User: The target is the HTH-type transcriptional regulator BetI from Pseudomonas: MPKVGMQEIRRKQLVEATLTLIGEQGMAGTSMAQVSARAGLANGIVHHYFSDKNALLEATLRELNKRINAEIFARLRMSATPAERVLAFVDGNVSALNLTRDNVAAWLAFWAQVPQSPKLQRVQNIVARRSHSLLFHALSKSMDKATAHSKAQMIAIFIDGLWLRAAVDCNPDTIDDSRRLAYEFLNNVLGYDLEA

The starting design is an 88-residue minibinder: MSLKKLKTPSAQLIFLIDDIQEVVVKHPELSKDFKEEAEKIEKEGVSAEEALKKYKKFIEEQKEKYKGSEDLKKAVEEIYEYLKKLQS

In silico complex, binder last:
């Protein structure tokens, strides 16, 4: 009798192991065998769930994106104004729960693979469109569509830059400064008066 | 835009949650407690103003709960100071 909860538990264990290993030793240094071992599962079990490292990376990034969205949506549910919806997006992305060593390393590995993988490109496109749509809709309430489009692109690119810089700097201070820098950016491009 | 558009109870709640998360990620016991309380408050469906009052009460309870642990006591005190700063 297959247990649906057990398969989901094993899949999540493999994804968690992948995040940890990429954070410790990078994508190139991570093998499917190591992922199984780190998850505490039998050698080769990972191949029953994922065909190769790119399939595992895709699943890992989909789970990470789900966690980022959870923090965004938790804040959106509290939001009453368009400005608060922009804040919800930004703060969800730079939440201490999401902007971590392991997570930024995983996104760096993902971005490195996107140019060579149509499957990963589709994931990137979905993420980018969702981010833009949320920001564009909120910003359109207070400015013309061309300006809202430009500002939405600026914010999304800035957030990506924070994640990229955190991944390549290998410095806890870079992550610790991210919320402050994001607020300074919002103040500069939108005229908010935020302080972290 | 002015800061007053982002001083509503909703914005204050967002800031408080961010401040809490920055502290509790270093302390698994607190992270668990605050996650459970956040889920409870969300299920109640209360206004942002009422949610802020519930968080204030919960933070005061955590001060008492962890008064015997130097590290956790300091962490909860840090959260409490963030809350006071938001409301000043």
């Amino acid at each position: 009798m297959p247990k649906v909860g057990m398969q989901e538990i094993r899949r999540k264990q493999l994804v968690e192991a992948t995040l940890t290993l990429i954070g410790e030793q990078g994508m190139a240094g991570t093998s499917m065998a190591q992922v199984s071992a780190r998850a505490g599962l039998a050698n080769g079990i990972v191949h029953h769930y994922f065909s190769d490292k790119n399939a595992l990376l895709e699943a890992t990034l989909r789970e990470l994106n789900k966690r980022i969205n959870a923090e965004i949506f938790a804040r959106l549910r509290m939001s009453a104004t368009p400005a608060e919806r922009v804040l919800a997006f930004v703060d969800g992305n730079v939440s201490a729960l999401n902007l971590t060593r392991d997570n930024v390393a995983a996104w760096l590995a993902f971005w490195a693979q996107v140019p060579q993988s149509p499957k990963l490109q589709r994931v990137q496109n979905i993420v980018a469109r969702r981010s833009h749509s949320l920001l564009f809709h909120a910003l359109s309430k207070s400015m013309d569509k061309a300006t809202a489009h430009s500002k939405a692109q600026m914010i999304a690119i800035f957030i990506d830059g924070l994640w990229l810089r955190a991944a390549v700097d290998c410095n806890p201070d870079t992550i610790d400064d991210s919320r402050r820098l994001a607020y300074e950016f919002l103040n500069n491009v939108l005229g908010y008066d935020l302080e972290a | 835009m002015s800061l007053k558009k982002l001083k509503t109870p909703s914005a204050q709640l967002i800031f408080l949650i961010d401040d809490i998360q920055e502290v509790v990620v270093k302390h698994p016991e607190l992270s668990k407690d605050f996650k459970e309380e956040a889920e409870k408050i969300e299920k109640e469906g209360v206004s942002a103003e009422e949610a802020l009052k519930k968080y204030k009460k919960f933070i005061e309870e955590q001060k008492e709960k962890y008064k015997g642990s130097e590290d956790l006591k300091k962490a909860v005190e840090e959260i409490y100071e963030y809350l006071k700063k938001l409301q000043s």

How does it sit on the target?

Expert: Every structure and binding outcome here comes from computation, with nothing measured. The binder's second helix supplies most of the interface. Its L13, I14 and I17 gather around target M78, and F15 lies against target L87, Y183 and L194. Further along, binder D18, D19 and E22 form salt bridges with target R179, Q21 hydrogen-bonds to target E71, R75 and S95, and V25 rests on target A96 and L97. From the first helix, binder L6 reaches target A83, E84, Y192 and L194.

This design is the initial reference, and any variant that outperforms the reference takes its place.

User: What happens with F15V?

Expert: Predicted binding is reduced, so the reference stays. Binder F15 covers the hydrophobic patch of target L87, Y183 and L194, whereas the valine variant has no reliable placement on the target. Valine is probably too short to span that patch, and its branching near the backbone is also less favorable in a helix.

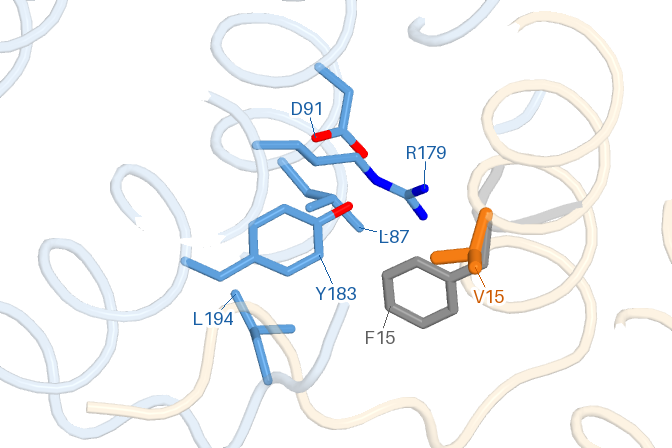
F15V overlaid on the earlier pose, with the old side chain gray, the new one orange, and target residues including L87, Y183 and L194 blue. Only one of the repeated predictions is pictured each time, with dashes for its possible hydrogen bonds; the text counts only contacts that most of the models share.

User: And Q21E?

Expert: It underperforms in silico. Binder Q21 hydrogen-bonds to target E71, R75 and S95 and touches L97; with glutamate, the binding mode becomes uncertain. The two side chains have nearly the same shape, but glutamate lacks the amide's hydrogen-bond donor and would put a negative charge beside target E71, which may explain the loss.

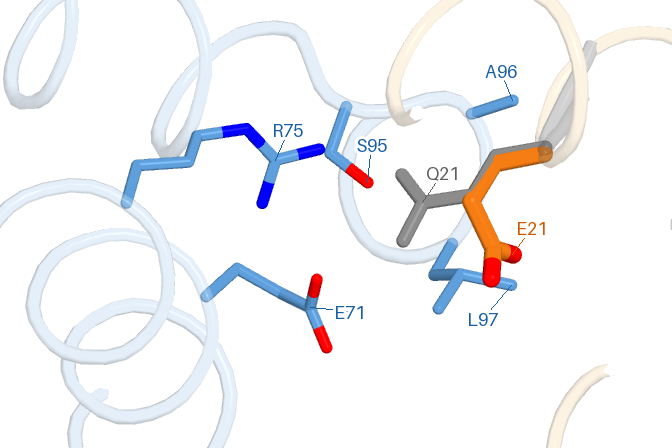
Q21E overlaid on the earlier pose, near target E71, R75, S95 and L97.

User: How does D18S fare?

Expert: Predicted binding is greatly improved, and this variant becomes the reference. Binder D18 forms salt bridges with target R75 and R179, but it also sits against the negatively charged target D91. Serine hydrogen-bonds to both R75 and D91 while staying in contact with R179. The likely lesson is that relieving repulsion in a site of mixed charge can be worth more than the salt bridges given up.

Elsewhere, binder K4 gains a backbone hydrogen bond with target D193, A11 meets target E84, and I14 meets target S79. Binder L3 loses its contact with target D193, as does L6 with target E84.

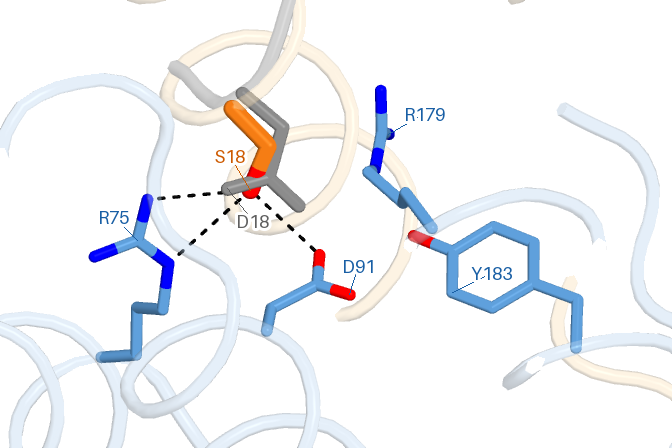
D18S among target R75, D91, R179 and Y183.

User: With S18 in place, what does F58L do?

Expert: It underperforms the reference by a wide margin in silico. Binder F58, in the fourth helix, has no consistent contact with the target, yet the leucine variant yields no dependable complex. The contacts do not explain this. One possibility is that the ring supports the binder's own fold.

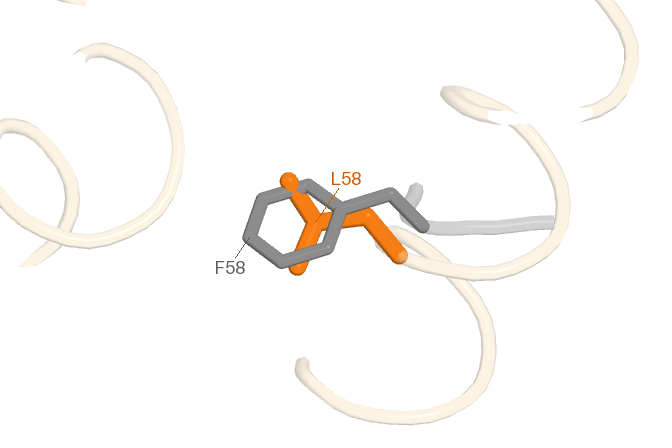
F58L overlaid on the earlier pose, with no target residue near enough to be drawn.

User: What about A11Y?

Expert: This substitution reduces predicted binding. Binder A11, early in the second helix, sits against target E84. With tyrosine the binder adopts a different pose, in which the ring touches target L76, R85, L134 and H137. The original arrangement probably has no room for so large a side chain, and the new contacts come with a less favorable complex overall.

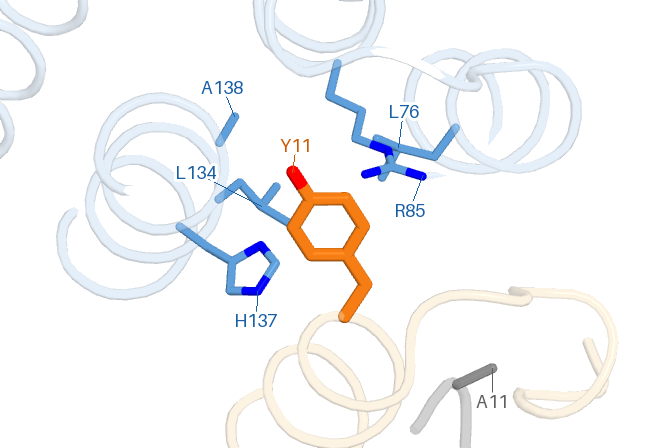
A11Y with the old binder overlaid on the new pose, near target L76, R85, L134 and H137.

User: What comes of Q21S?

Expert: Predicted binding is sharply reduced. The hydrogen bonds from binder Q21 to target E71, R75 and S95 give way to a complex too uncertain to interpret. Serine is neutral and polar like glutamine, but it is presumably too short to connect those partners.

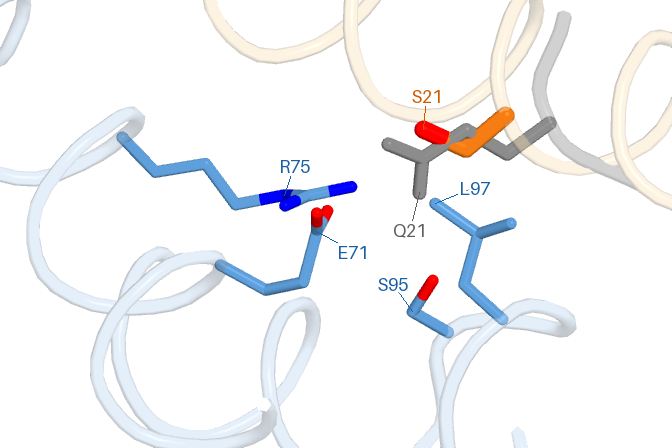
Q21S beside target E71, R75, S95 and L97.

User: And Q21Y, at the same position?

Expert: It also underperforms heavily in silico, with no well-defined pose. Tyrosine has length and a hydroxyl, but its rigid ring is unlikely to present that group where the amide meets target E71, R75 and S95. Together with glutamate and serine, it suggests that this site depends on glutamine's combination of reach, flexibility and ability to both donate and accept hydrogen bonds.

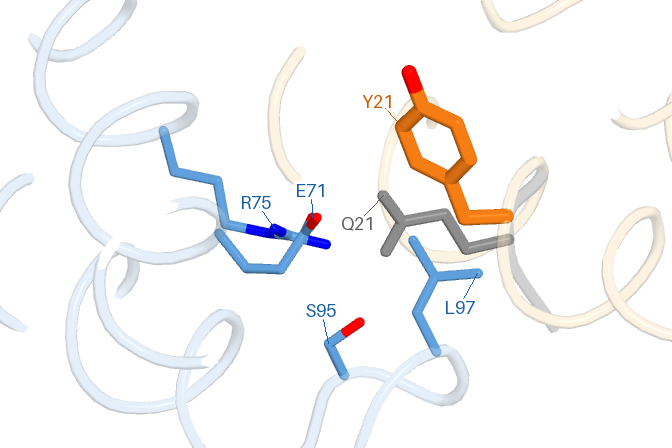
Q21Y overlaid on the earlier pose, beside target E71, R75, S95 and L97.

User: How does V25D compare with the reference?

Expert: Predicted binding is much reduced. Binder V25, toward the end of the second helix, rests on the target loop residues A96 and L97, and the aspartate variant cannot be placed with confidence. Those nonpolar side chains offer a carboxylate nothing to replace the water it would shed, which is a likely cause.

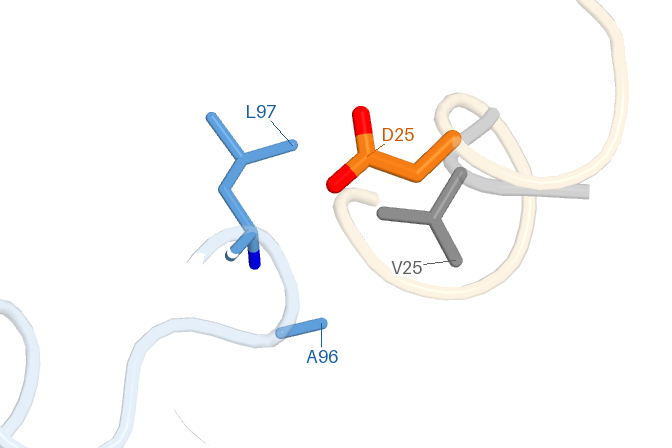
V25D overlaid on the earlier pose, next to target A96 and L97.

User: What is the result for I17D?

Expert: It strongly underperforms in silico. Binder I17 lies against target M78, while aspartate leaves the docking unresolved. Methionine's flexible, nonpolar side chain suits a hydrocarbon neighbor, so a short charged residue probably removes useful packing. Aspartate may also destabilize the helix.

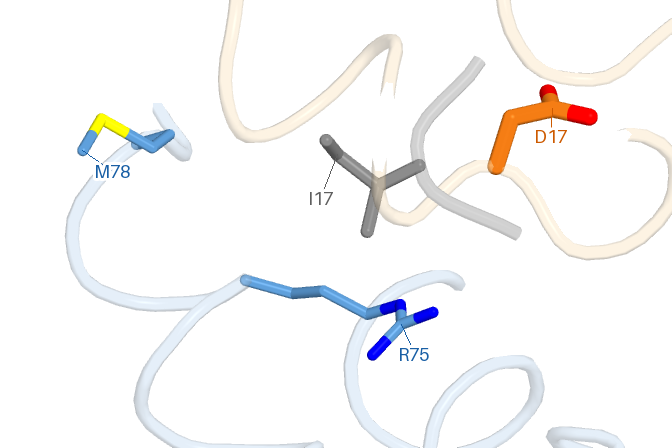
I17D next to target R75 and M78.

User: And I14R?

Expert: Predicted binding is greatly reduced here too. Binder I14 nestles among target R75, M78, S79 and L87, and no trustworthy pose emerges with arginine. A long, positively charged side chain would plausibly crowd this central site and repel target R75.

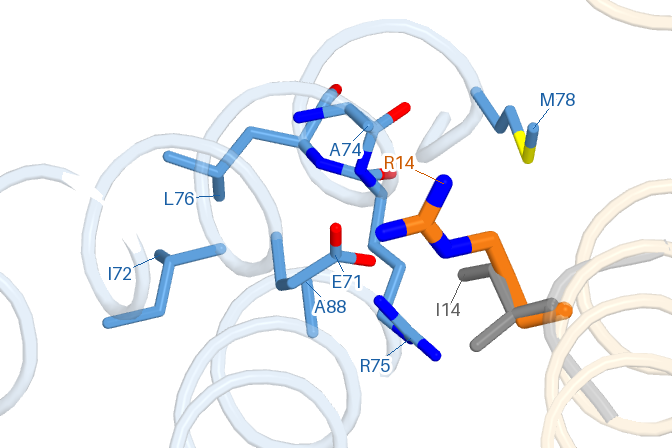
I14R overlaid on the earlier pose, with target residues including E71, R75, L76 and M78.

User: What does the K85R trial show?

Expert: Predicted binding is essentially unchanged, so the D18S design remains the reference. Neither lysine nor arginine at this position in the binder's fifth helix holds a steady contact with the target. That fits a substitution that preserves the charge outside the main interface.

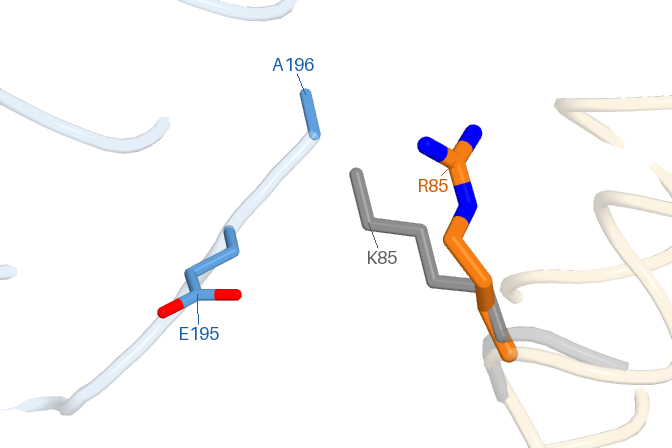
K85R with target E195 and A196.

User: What does Q21E do now that the binder carries S18?

Expert: It underperforms this reference by a large margin in silico. Binder Q21 still bonds to target E71, R75 and S95 in the reference, and glutamate again leaves the pose in doubt. Removing the nearby negative charge at binder position 18 evidently does not make one acceptable at 21, consistent with a need for the amide itself.

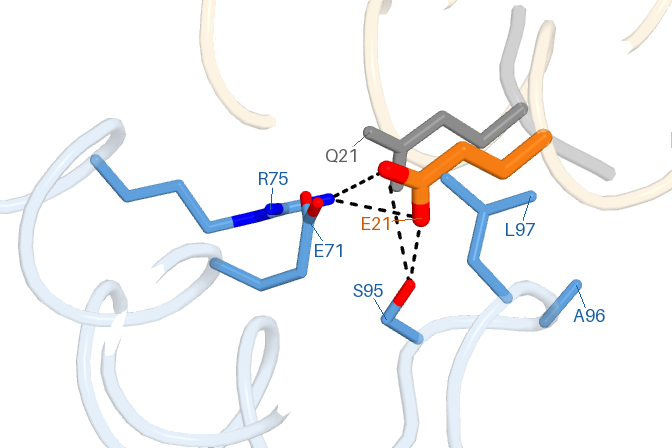
Q21E among target E71, R75, S95, A96 and L97.

User: How about F15L?

Expert: It outperforms the reference in silico and is carried forward alongside D18S. Leucine keeps phenylalanine's contacts with target L87, Y183 and L194, as well as the hydrogen bond from its backbone to target R179. Elsewhere, binder K4 gains a hydrogen bond to target S142, and the backbone of L6 gains one to target D193.

Since position 15 keeps the same partners, its contacts alone do not explain the gain. Leucine may fit the patch more comfortably than a flat ring while retaining reach that valine lacks, although the valine trial uses the starting design.

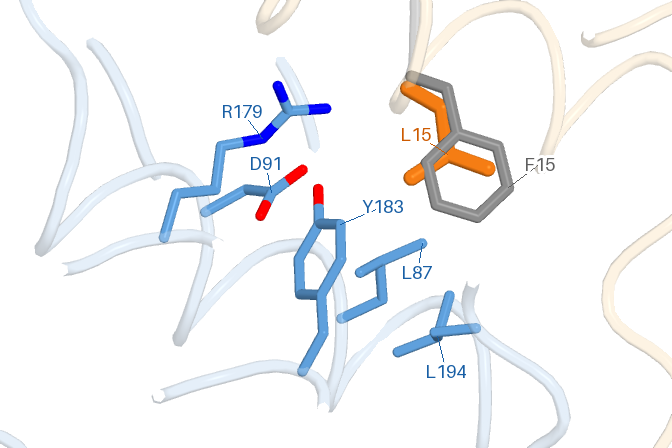
F15L with target residues including L87, R179, Y183 and L194.

User: What happens with L6E?

Expert: Predicted binding is severely reduced. Binder L6 tucks against target A83, Y192 and L194, with its backbone bonded to D193, whereas the glutamate variant has no convincing placement. The substitution probably removes a hydrophobic anchor for the first helix, and it would bring a negative charge close to target E84 and D193.

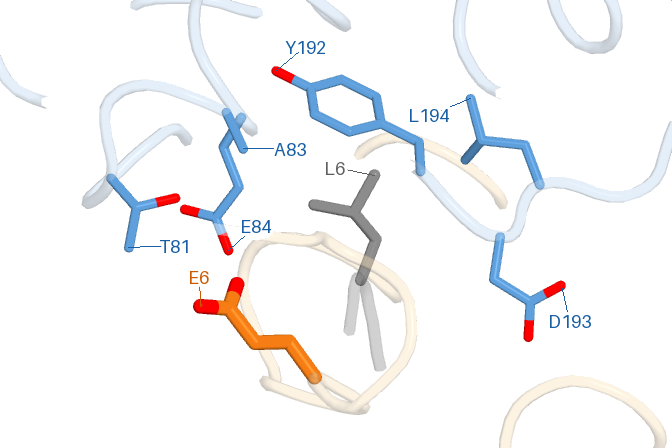
L6E with target residues including A83, E84, Y192, D193 and L194.

User: And D19K?

Expert: Predicted binding is improved, and K19 joins S18 and L15 in the reference. The local contact does not account for this, because binder D19 forms a salt bridge with target R179 and lysine instead puts a like charge near it.

Other contacts shift as well. Binder Y82 now hydrogen-bonds to the backbone of target E195 and touches A196, and binder L6 regains target E84. The hydrogen bonds from binder K4 to target S142, from the L6 backbone to target D193 and from the L15 backbone to target R179 disappear. A small adjustment that engages the target's acidic tail may outweigh these losses.

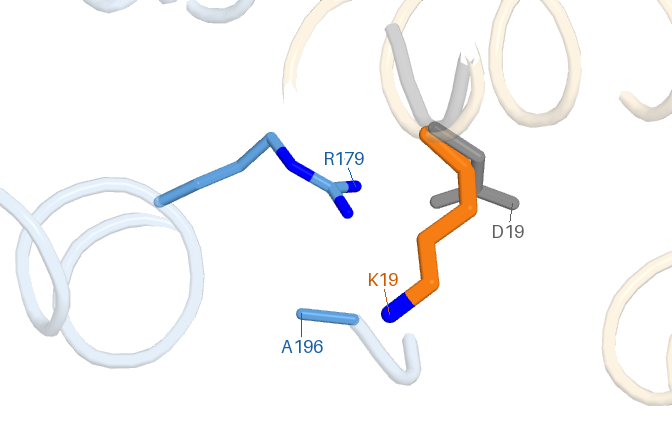
D19K with target R179 and A196.

User: What does L13N do?

Expert: It underperforms badly in silico, and the reference stays. Binder L13 leans on target M78, and with asparagine the binder has no clear position on the target. As with I17D, a polar replacement seems to disrupt the nonpolar surface around that methionine, in this case without adding a charge.

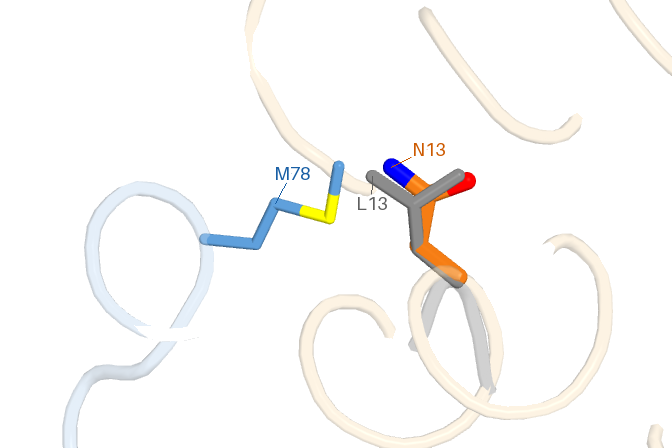
L13N overlaid on the earlier pose, next to target M78.

User: Which design ranks highest overall?

Expert: The one carrying F15L, D18S and D19K, which far outperforms the starting design in silico: MSLKKLKTPSAQLILLISKIQEVVVKHPELSKDFKEEAEKIEKEGVSAEEALKKYKKFIEEQKEKYKGSEDLKKAVEEIYEYLKKLQS

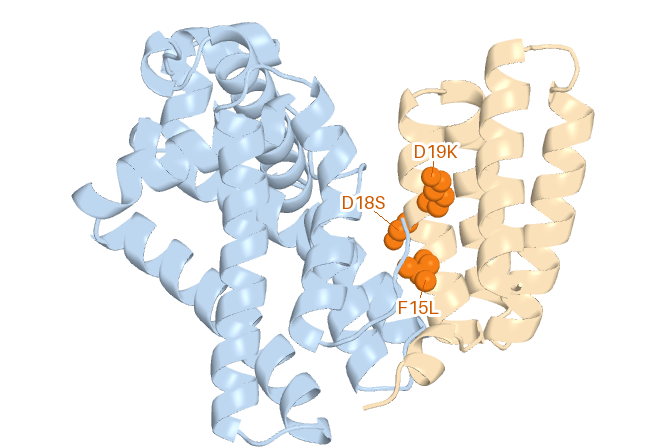
The whole final complex, with the target pale blue, the binder pale orange, and the side chains changed by F15L, D18S and D19K as orange spheres.

User: What does this target want from a binder?

Expert: The predictions favor a helix with well-fitted nonpolar side chains: binder L13, I14 and I17 around target M78, leucine at 15 against target L87, Y183 and L194, and V25 by target A96. Binder L6 adds a hydrophobic anchor near target Y192. Small alanine is preferred over tyrosine at binder position 11, and F58 over leucine, perhaps for the fold's sake.

At the polar sites, they favor neutral hydrogen bonders, with serine at binder position 18 between target R75 and D91, and glutamine at 21 reaching target E71, R75 and S95. Lysine is preferred over aspartate at 19, for less certain reasons. The final complex also has salt bridges from binder K7, E22, E42 and K85 to target D193, R179, R77 and E195 respectively, though no trial establishes their value.

The predictions argue against polar or charged residues at the hydrophobic anchors, a side chain as short as valine at binder position 15, and acidic groups beside target D91 or E71, even where a neighboring arginine offers a salt bridge.